Designing a nanobody against a Chitinophagia copper chaperone

A protein surface rich in charged and polar groups is already well served by water. To occupy it, a binder has to replace the hydrogen bonds it displaces and fit closely enough to repay the cost of pushing that water aside. This was the problem posed by the target here, a copper chaperone from Chitinophagia with many lysines and glutamates.

Target sequence: MFFSASVFAQKSEEIKVWGNCGMCKKTIEAAALKGGAKVATWNKDTKMLAVEFKEKKTDLQKIQASIANAGYDTQDIAASSDAYGKLPECCQYARKESDKK

Starting nanobody (VHH): QVQLVESGGRLVQTGGSLRLSCAASGDISSILRMGWFRQAPGKEREFVAAIFRLAGAAYYADSVAGRFTISRDNAKNTVALQMNSLKPEDTAIYYCAAQSRSSSRGEFDYWGQGTQVTVSS

The two are predicted to dock like this:
């Protein structure tokens, strides 16, 4: 028996994604998958998202853009104020002033 | 540079439990994932489990899924491997390993010296 090479054949990254709670977790992870990630796990305590993806299919910029379109600020791409404002009230964390546009 | 030190390996009986620990020191911020590999006599080193340092997502080899649990304690810069329902085929030297953020995809760059686990019938 051997372990799957696919665990180590994809690009792995950790990026910061702002959010408050378990509801945010589900939306953030779904947006990352929509952006092309194969695996996405967000930790609400550390605010870190682990992603795995195939570089020929997507990249970290596209994944962050998808998360930002869902209303959540990422380390390199901020959500528009319109997208952020559409989040459920319990998901509307305090944003950095530089991200409010 | 990262240094890894394993502890906790010993002789246990079939069906028993054992907890391994690995302490990391040095350039901790460079670590993406930490994990465990094992090597039985006459066999190739094989993947056991790994965990993302910050996000905490964990991965397991099929042969240990459901029996082993990897966890991390970022305050102490340690990872642990809780091994339950041990079988004789789990007998091996267990190595702690770390993947740096700058490494090639899937490769672990730093290795401990190993700790022996022996499961008797």
């Amino acid at each position: 028996m051997f372990f799957s090479a696919s665990v180590f054949a994809q690009k792995s990254e950790e990026i910061k994604v702002w959010g408050n709670c378990g509801m945010c977790k589900k939306t953030i992870e779904a947006a990352a998958l929509k952006g092309g990630a194969k695996v996405a796990t967000w930790n609400k305590d550390t605010k870190m998202l682990a992603v795995e993806f195939k570089e020929k299919k997507t990249d970290l910029q596209k994944i962050q853009a998808s998360i930002a379109n869902a209303g959540y600020d990422t380390q390199d791409i901020a959500a528009s104020s319109d997208a952020y404002g559409k989040l459920p009230e319990c998901c509307q964390y305090a944003r950095k002033e530089s991200d409010k546009k | 540079q990262v240094q890894l030190v394993e502890s906790g390996g010993r002789l246990v009986q079939t069906g028993g439990s054992l907890r391994l620990s690995c302490a990391a020191s040095g350039d901790i911020s460079s670590i993406l994932r930490m994990g465990w590999f094992r090597q039985a006599p006459g066999k190739e080193r094989e993947f056991v489990a790994a965990i993302f340092r910050l996000a905490g997502a964990a991965y397991y080899a099929d042969s240990v899924a459901g029996r082993f649990t990897i966890s991390r304690d970022n305050a102490k810069n340690t990872v642990a491997l809780q091994m339950n329902s041990l079988k004789p085929e789990d007998t091996a030297i267990y190595y702690c390993a770390a993947q740096s953020r700058s490494s090639s995809r899937g490769e672990f760059d730093y290795w401990g010296q190993g700790t022996q686990v022996t499961v008797s019938s």

All structures and binding outcomes described here were computed, not measured. Residues are numbered sequentially along each chain, without an antibody numbering scheme. Each trial mutated the best nanobody so far, called the template. The first template was the starting design, which could not be placed on the target with confidence.

Trial 1. Incorporating p.Phe52His, p.Leu54Gly and p.Ala57Tyr was predicted to reduce affinity. These mutations made position 52 of the binder's CDR2 loop more polar, removed the side chain at 54 and added a ring at 57. Neither design had a reliable pose, so contacts could not explain the decline.

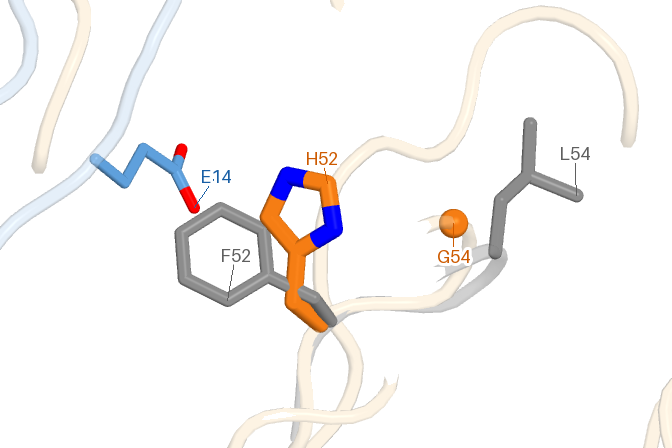
Mutations p.Phe52His and p.Leu54Gly near target Glu14, with the old binder laid onto the new pose, old side chains in gray, new ones in orange and target residues in blue. Only one of the repeated predictions is pictured each time, with dashes for its possible hydrogen bonds; the text goes by what most predictions agree on, which may be fewer bonds.

Trial 2. Given p.Leu54Asn, p.Ala55Pro and p.Tyr59Leu, predicted binding dropped. CDR2 gained an amide and a backbone-restricting proline while losing an aromatic ring. Its placement remained uncertain, and the template was unchanged.

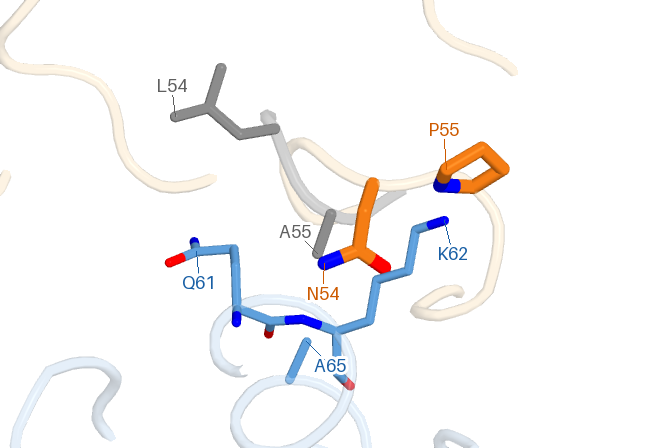
Mutations p.Ala55Pro and p.Leu54Asn with target Gln61, Lys62 and Ala65, the old binder overlaid on the new pose.

Trial 3. The prediction for p.Ala55Thr, p.Ala57Phe and p.Arg101Tyr placed the variant below the template. Two CDR2 alanines grew larger and CDR3 lost a positive charge. Again no dependable interface emerged to interpret, and the starting design stayed.

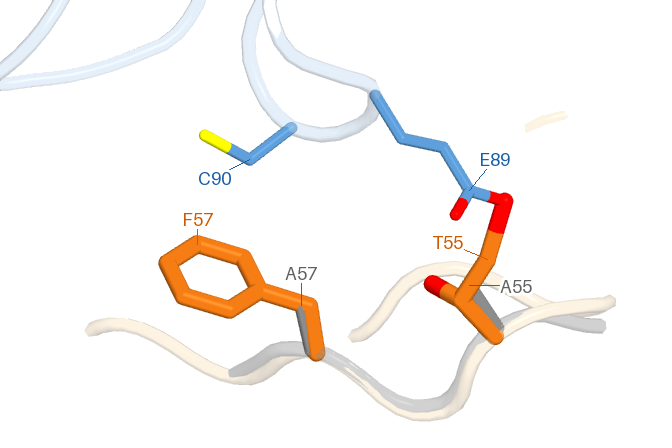
Mutations p.Ala55Thr and p.Ala57Phe with target Glu89 and Cys90, the old binder overlaid on the new pose.

Trial 4. Introducing p.Leu32Ile in CDR1 was predicted to boost affinity. The nanobody now took up a credible pose against the target's strands, with Ile32 resting on target Ser12. Isoleucine is the same size as leucine but branches closer to the backbone, so the benefit probably came from shape. This variant became the template.

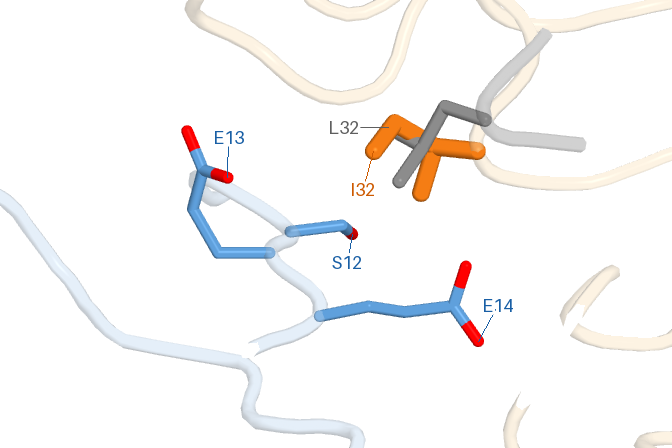
Mutation p.Leu32Ile beside target Ser12, Glu13 and Glu14.

Trial 5. With p.Arg33Leu, p.Arg101Ala and p.Glu107Ile, modelled binding fell sharply. In the template, Arg33 of CDR1 formed a salt bridge with target Glu52, and Arg101 of CDR3 formed another with target Glu13. Binder Glu107 only grazed target Ala5. The variant had no reliable pose, plausibly because both target glutamates lost their partners, although the three mutations could not be judged separately.

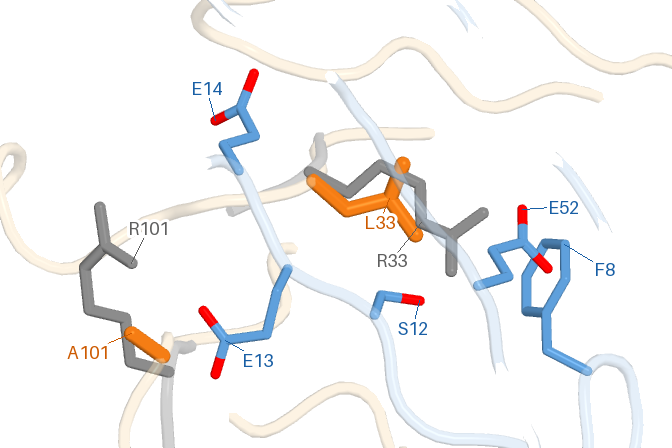
Mutations p.Arg33Leu and p.Arg101Ala laid onto the earlier pose, with target Phe8, Ser12, Glu13, Glu14 and Glu52.

Trial 6. Computed on its own, p.Arg33Met ranked far below the template. Besides pairing with target Glu52, Arg33 had lain against target Phe8 and hydrogen-bonded to Ser12. Methionine is also long and flexible, but lacks arginine's charge and side-chain hydrogen-bond donors. The pose became uncertain, suggesting that this position needed the polar tip as well as the reach.

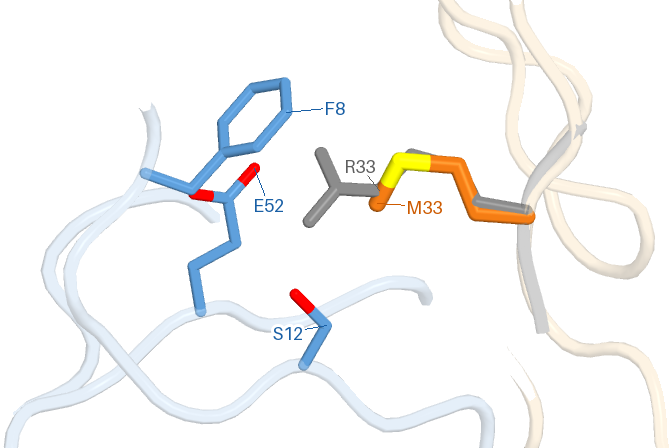
Mutation p.Arg33Met laid onto the earlier pose, with target Phe8, Ser12 and Glu52.

Trial 7. Incorporating p.Ala50Ser, p.Tyr59Leu and p.Gly106Asp was predicted to reduce affinity greatly. In CDR2, Ala50 had brushed target Phe8, while Tyr59 had packed against target Val39 and hydrogen-bonded to Glu52. In CDR3, Gly106 had bonded backbone to backbone with target Gln10. Losing the tyrosine hydroxyl or crowding the glycine's position might each have hurt, but the variant gave no trustworthy pose to check.

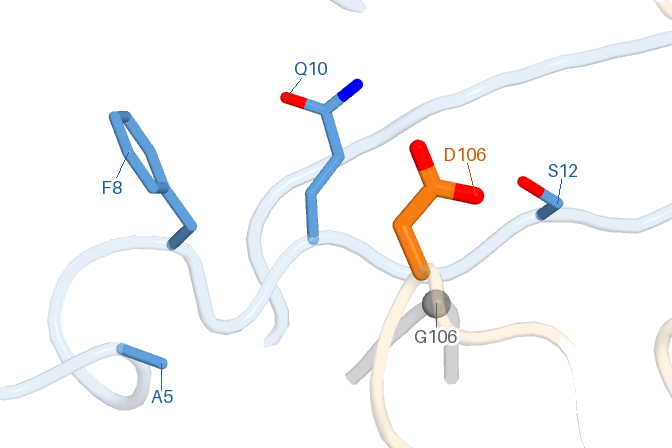
Mutation p.Gly106Asp with target Ala5, Phe8, Gln10 and Ser12.

Trial 8. Given p.Ile32Tyr, p.Ala55Thr and p.Gln99Thr, predicted binding dropped steeply. Binder Ala55 had nestled against target Met48 and Ala50, with backbone hydrogen bonds to Glu14 and Asn43. Binder Ile32 and, marginally, Gln99 had contacted target Ser12. Extra bulk at 32 or 55 may have spoiled a close fit, though no single cause was isolated, and the variant could not be placed reliably.

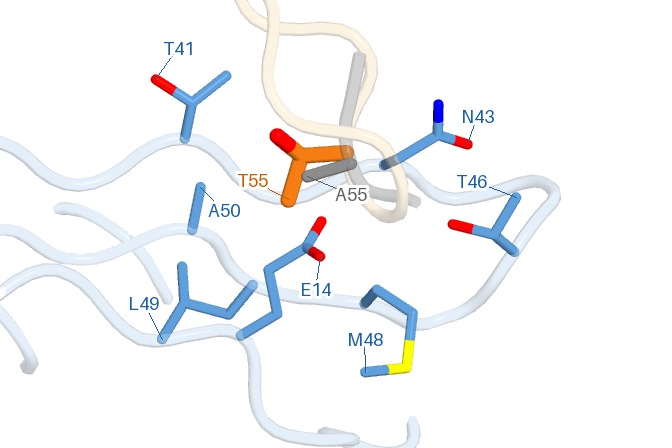
Mutation p.Ala55Thr laid onto the earlier pose, among target residues including Glu14, Asn43, Met48 and Ala50.

Trial 9. The calculation put p.Leu54Thr far below the template. Leu54 in CDR2 had packed against target Glu14 and Met48 and made backbone hydrogen bonds to Glu14 and Thr46. With threonine, no convincing pose remained. Its shorter, more polar side chain probably could not reproduce the packing that supported those bonds.

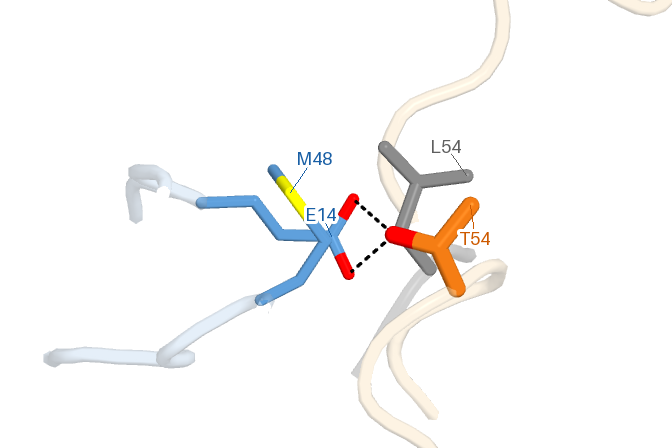
Mutation p.Leu54Thr beside target Glu14 and Met48.

Trial 10. Introducing p.Tyr59Lys in CDR2 was predicted to raise affinity. The tyrosine's hydrogen bond to target Glu52 gave way to a salt bridge, and packing shifted from target Val39 to Phe8. A flexible, positively charged side chain seemed to suit this carboxylate better than a neutral hydroxyl did. Lys59 joined Ile32 in the template.

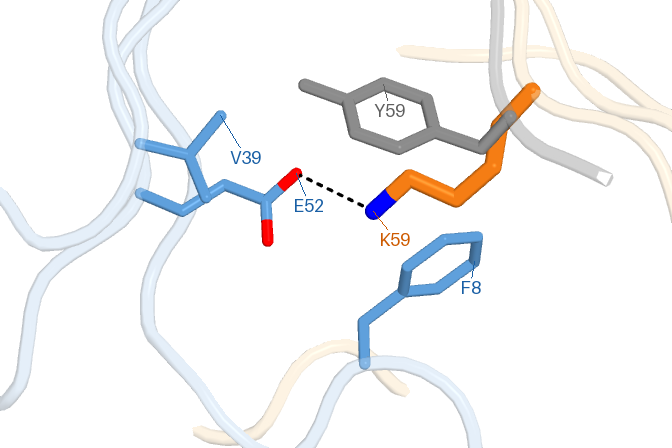
Mutation p.Tyr59Lys with target Phe8, Val39 and Glu52.

Trial 11. With p.Gly106Asp alone, computed binding fell heavily. Aspartate kept the backbone bond to target Gln10, packed against that residue and added a hydrogen bond to target Ser12. Elsewhere in CDR3, however, Arg101 and Arg105 lost their backbone hydrogen bonds to target Lys11 and Ala9, respectively, and binder Phe108 came away from target Phe8. Making room for a side chain apparently cost the loop more than the local contacts repaid, so glycine stayed.

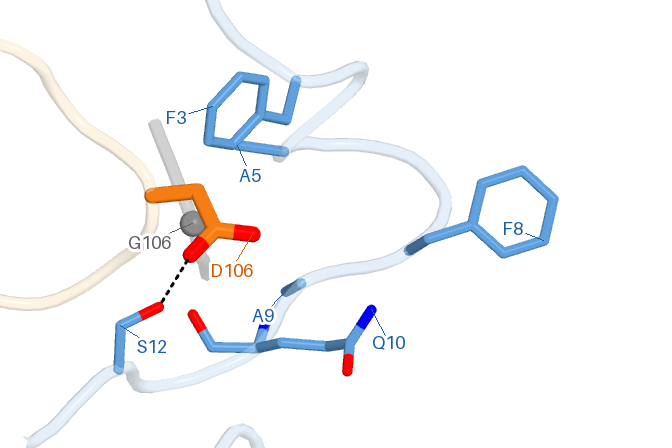
Mutation p.Gly106Asp among target Phe3, Ala5, Phe8, Ala9, Gln10 and Ser12.

Trial 12. The prediction for p.Gln99Leu, p.Arg105Ser and p.Glu107Ser, all in CDR3, placed the variant above the template. Position 99 still only skimmed target Ser12, position 105 gave up its backbone bonds to target Ala9 and Gln10, and position 107 lost its faint contact with target Ala5. Binder Arg101 gained packing against target Glu13, while binder Ser103 lost a backbone bond to target Lys11. These contacts did not readily explain the gain, and all three mutations were carried forward together.

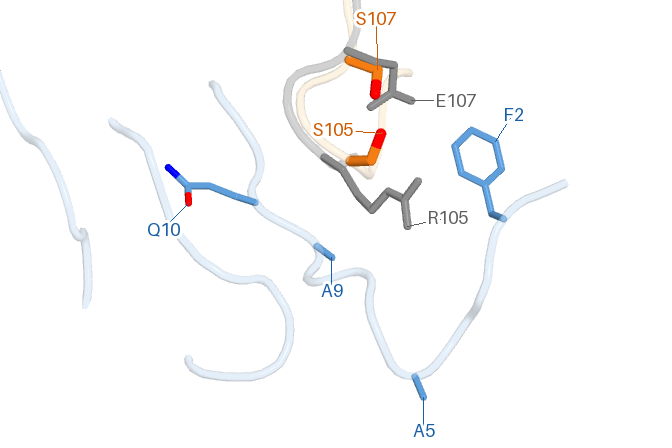
Mutations p.Arg105Ser and p.Glu107Ser with target Phe2, Ala5, Ala9 and Gln10.

Trial 13. Incorporating p.Phe52Gln was predicted to weaken affinity severely. This CDR2 ring had lain across target Ser12, Glu14 and Ala50, and without it the pose was unresolved. Even polar residues offer carbon atoms to pack against, and a broad, flat ring probably covered them better than a flexible amide could.

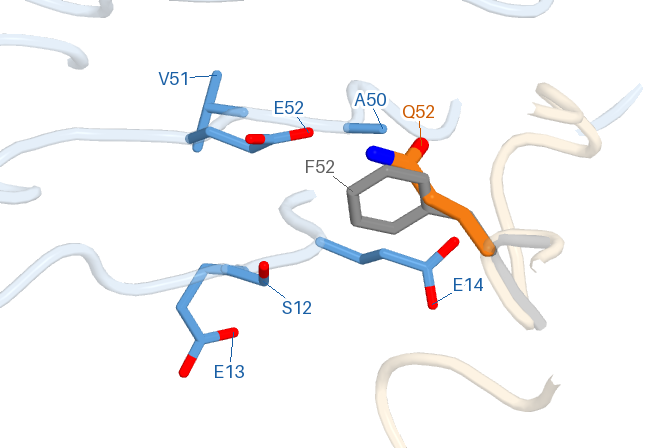
Mutation p.Phe52Gln laid onto the earlier pose, with target Ser12 to Glu14 and Ala50 to Glu52.

Trial 14. Given the reversion p.Ile32Leu, modelled binding dropped. This time a pose survived with leucine, but its packing slid from target Ser12 and Glu13 to Glu13 and Glu14. Binder Arg101 also lost its packing on target Glu13 and its backbone bond to Lys11. Isoleucine, which was retained, may therefore have helped to seat CDR3.

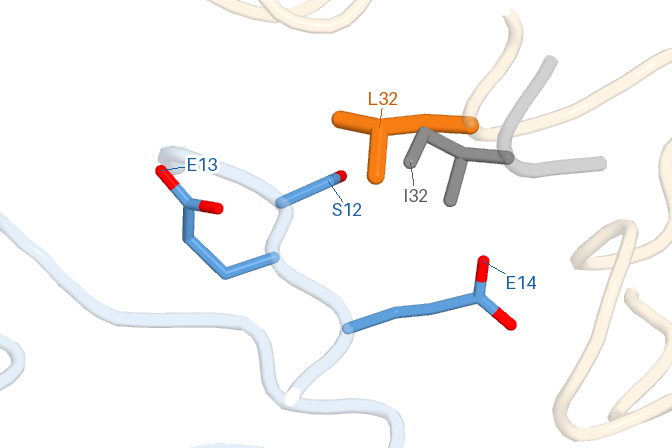
Mutation p.Ile32Leu beside target Ser12, Glu13 and Glu14.

Trial 15. The calculation placed p.Ile28Thr about level with the template. Neither side chain at this CDR1 position made a persistent contact with the target, which probably explained why added polarity mattered so little. The mutation was not kept.

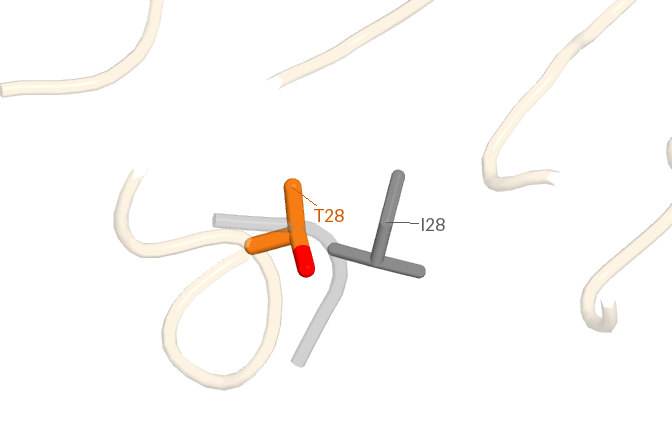
Mutation p.Ile28Thr, with no target residue close enough to draw.

Trial 16. Introducing p.Ser104Arg in CDR3 was predicted to leave affinity essentially unchanged. Serine had lightly touched target Gln10, Lys11 and Glu55, whereas arginine found no steady partner, and binder Arg101 lost its packing against target Glu13. An unpaired positive charge seemed to offer little, and the template stood.

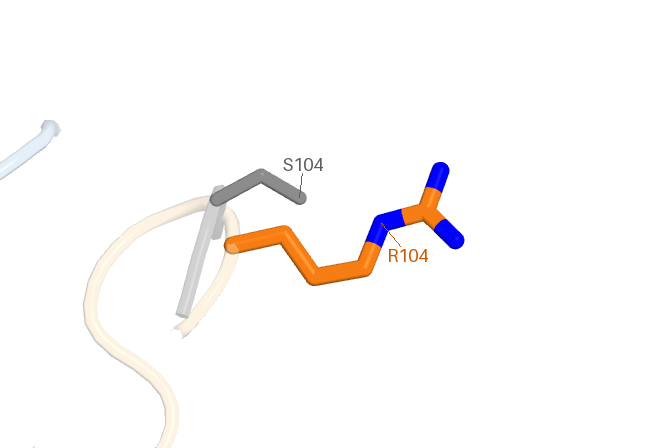
Mutation p.Ser104Arg, with the old binder overlaid on the new pose and no target residue near enough to draw.

The best design overall came from trial 12 and carried p.Leu32Ile, p.Tyr59Lys, p.Gln99Leu, p.Arg105Ser and p.Glu107Ser. Its predicted binding was far better than that of the starting nanobody, although confidence in the modelled interface was only moderate.

Final nanobody: QVQLVESGGRLVQTGGSLRLSCAASGDISSIIRMGWFRQAPGKEREFVAAIFRLAGAAKYADSVAGRFTISRDNAKNTVALQMNSLKPEDTAIYYCAALSRSSSSGSFDYWGQGTQVTVSS

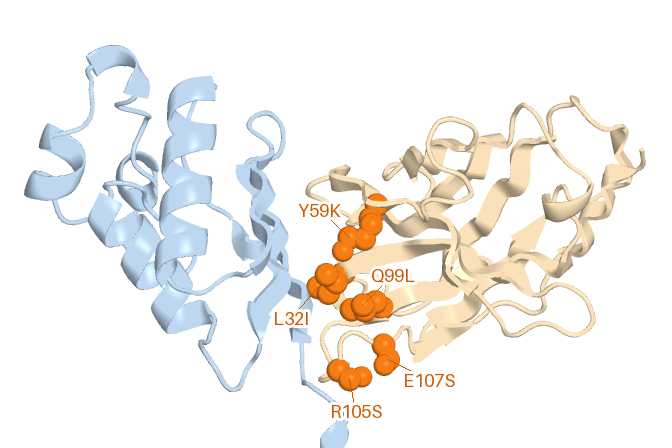
The whole final complex, with the target in pale blue, the binder in pale orange and side chains that differ from the start as orange spheres.

Taken together, the predictions favored positive charges placed where they could pair with the target's glutamates: binder Arg33 and Lys59 at target Glu52, and binder Arg101 at target Glu13. Single mutations supported the first two, while Arg101 was changed only in combinations.

They also favored closely fitted nonpolar side chains on the binder: a β-branched isoleucine at 32 against target Ser12 and Glu13, an aromatic ring at 52 over target Ser12, Glu14 and Ala50, and leucine at 54 against target Glu14 and Met48. Small residues completed the interface. Binder Gly106 bonded to the backbone of target Gln10, and binder Ala55 and Ala57 sat against target Met48 and Thr41, respectively, though neither alanine was tested alone.

The predictions argued against neutralizing binder Arg33, putting polar side chains at 52 or 54, and replacing Gly106 with aspartate, while the changes tried at peripheral positions 28 and 104 made little difference. A new contact appeared to be worth having only if it did not cost the neighboring residues more than it gave.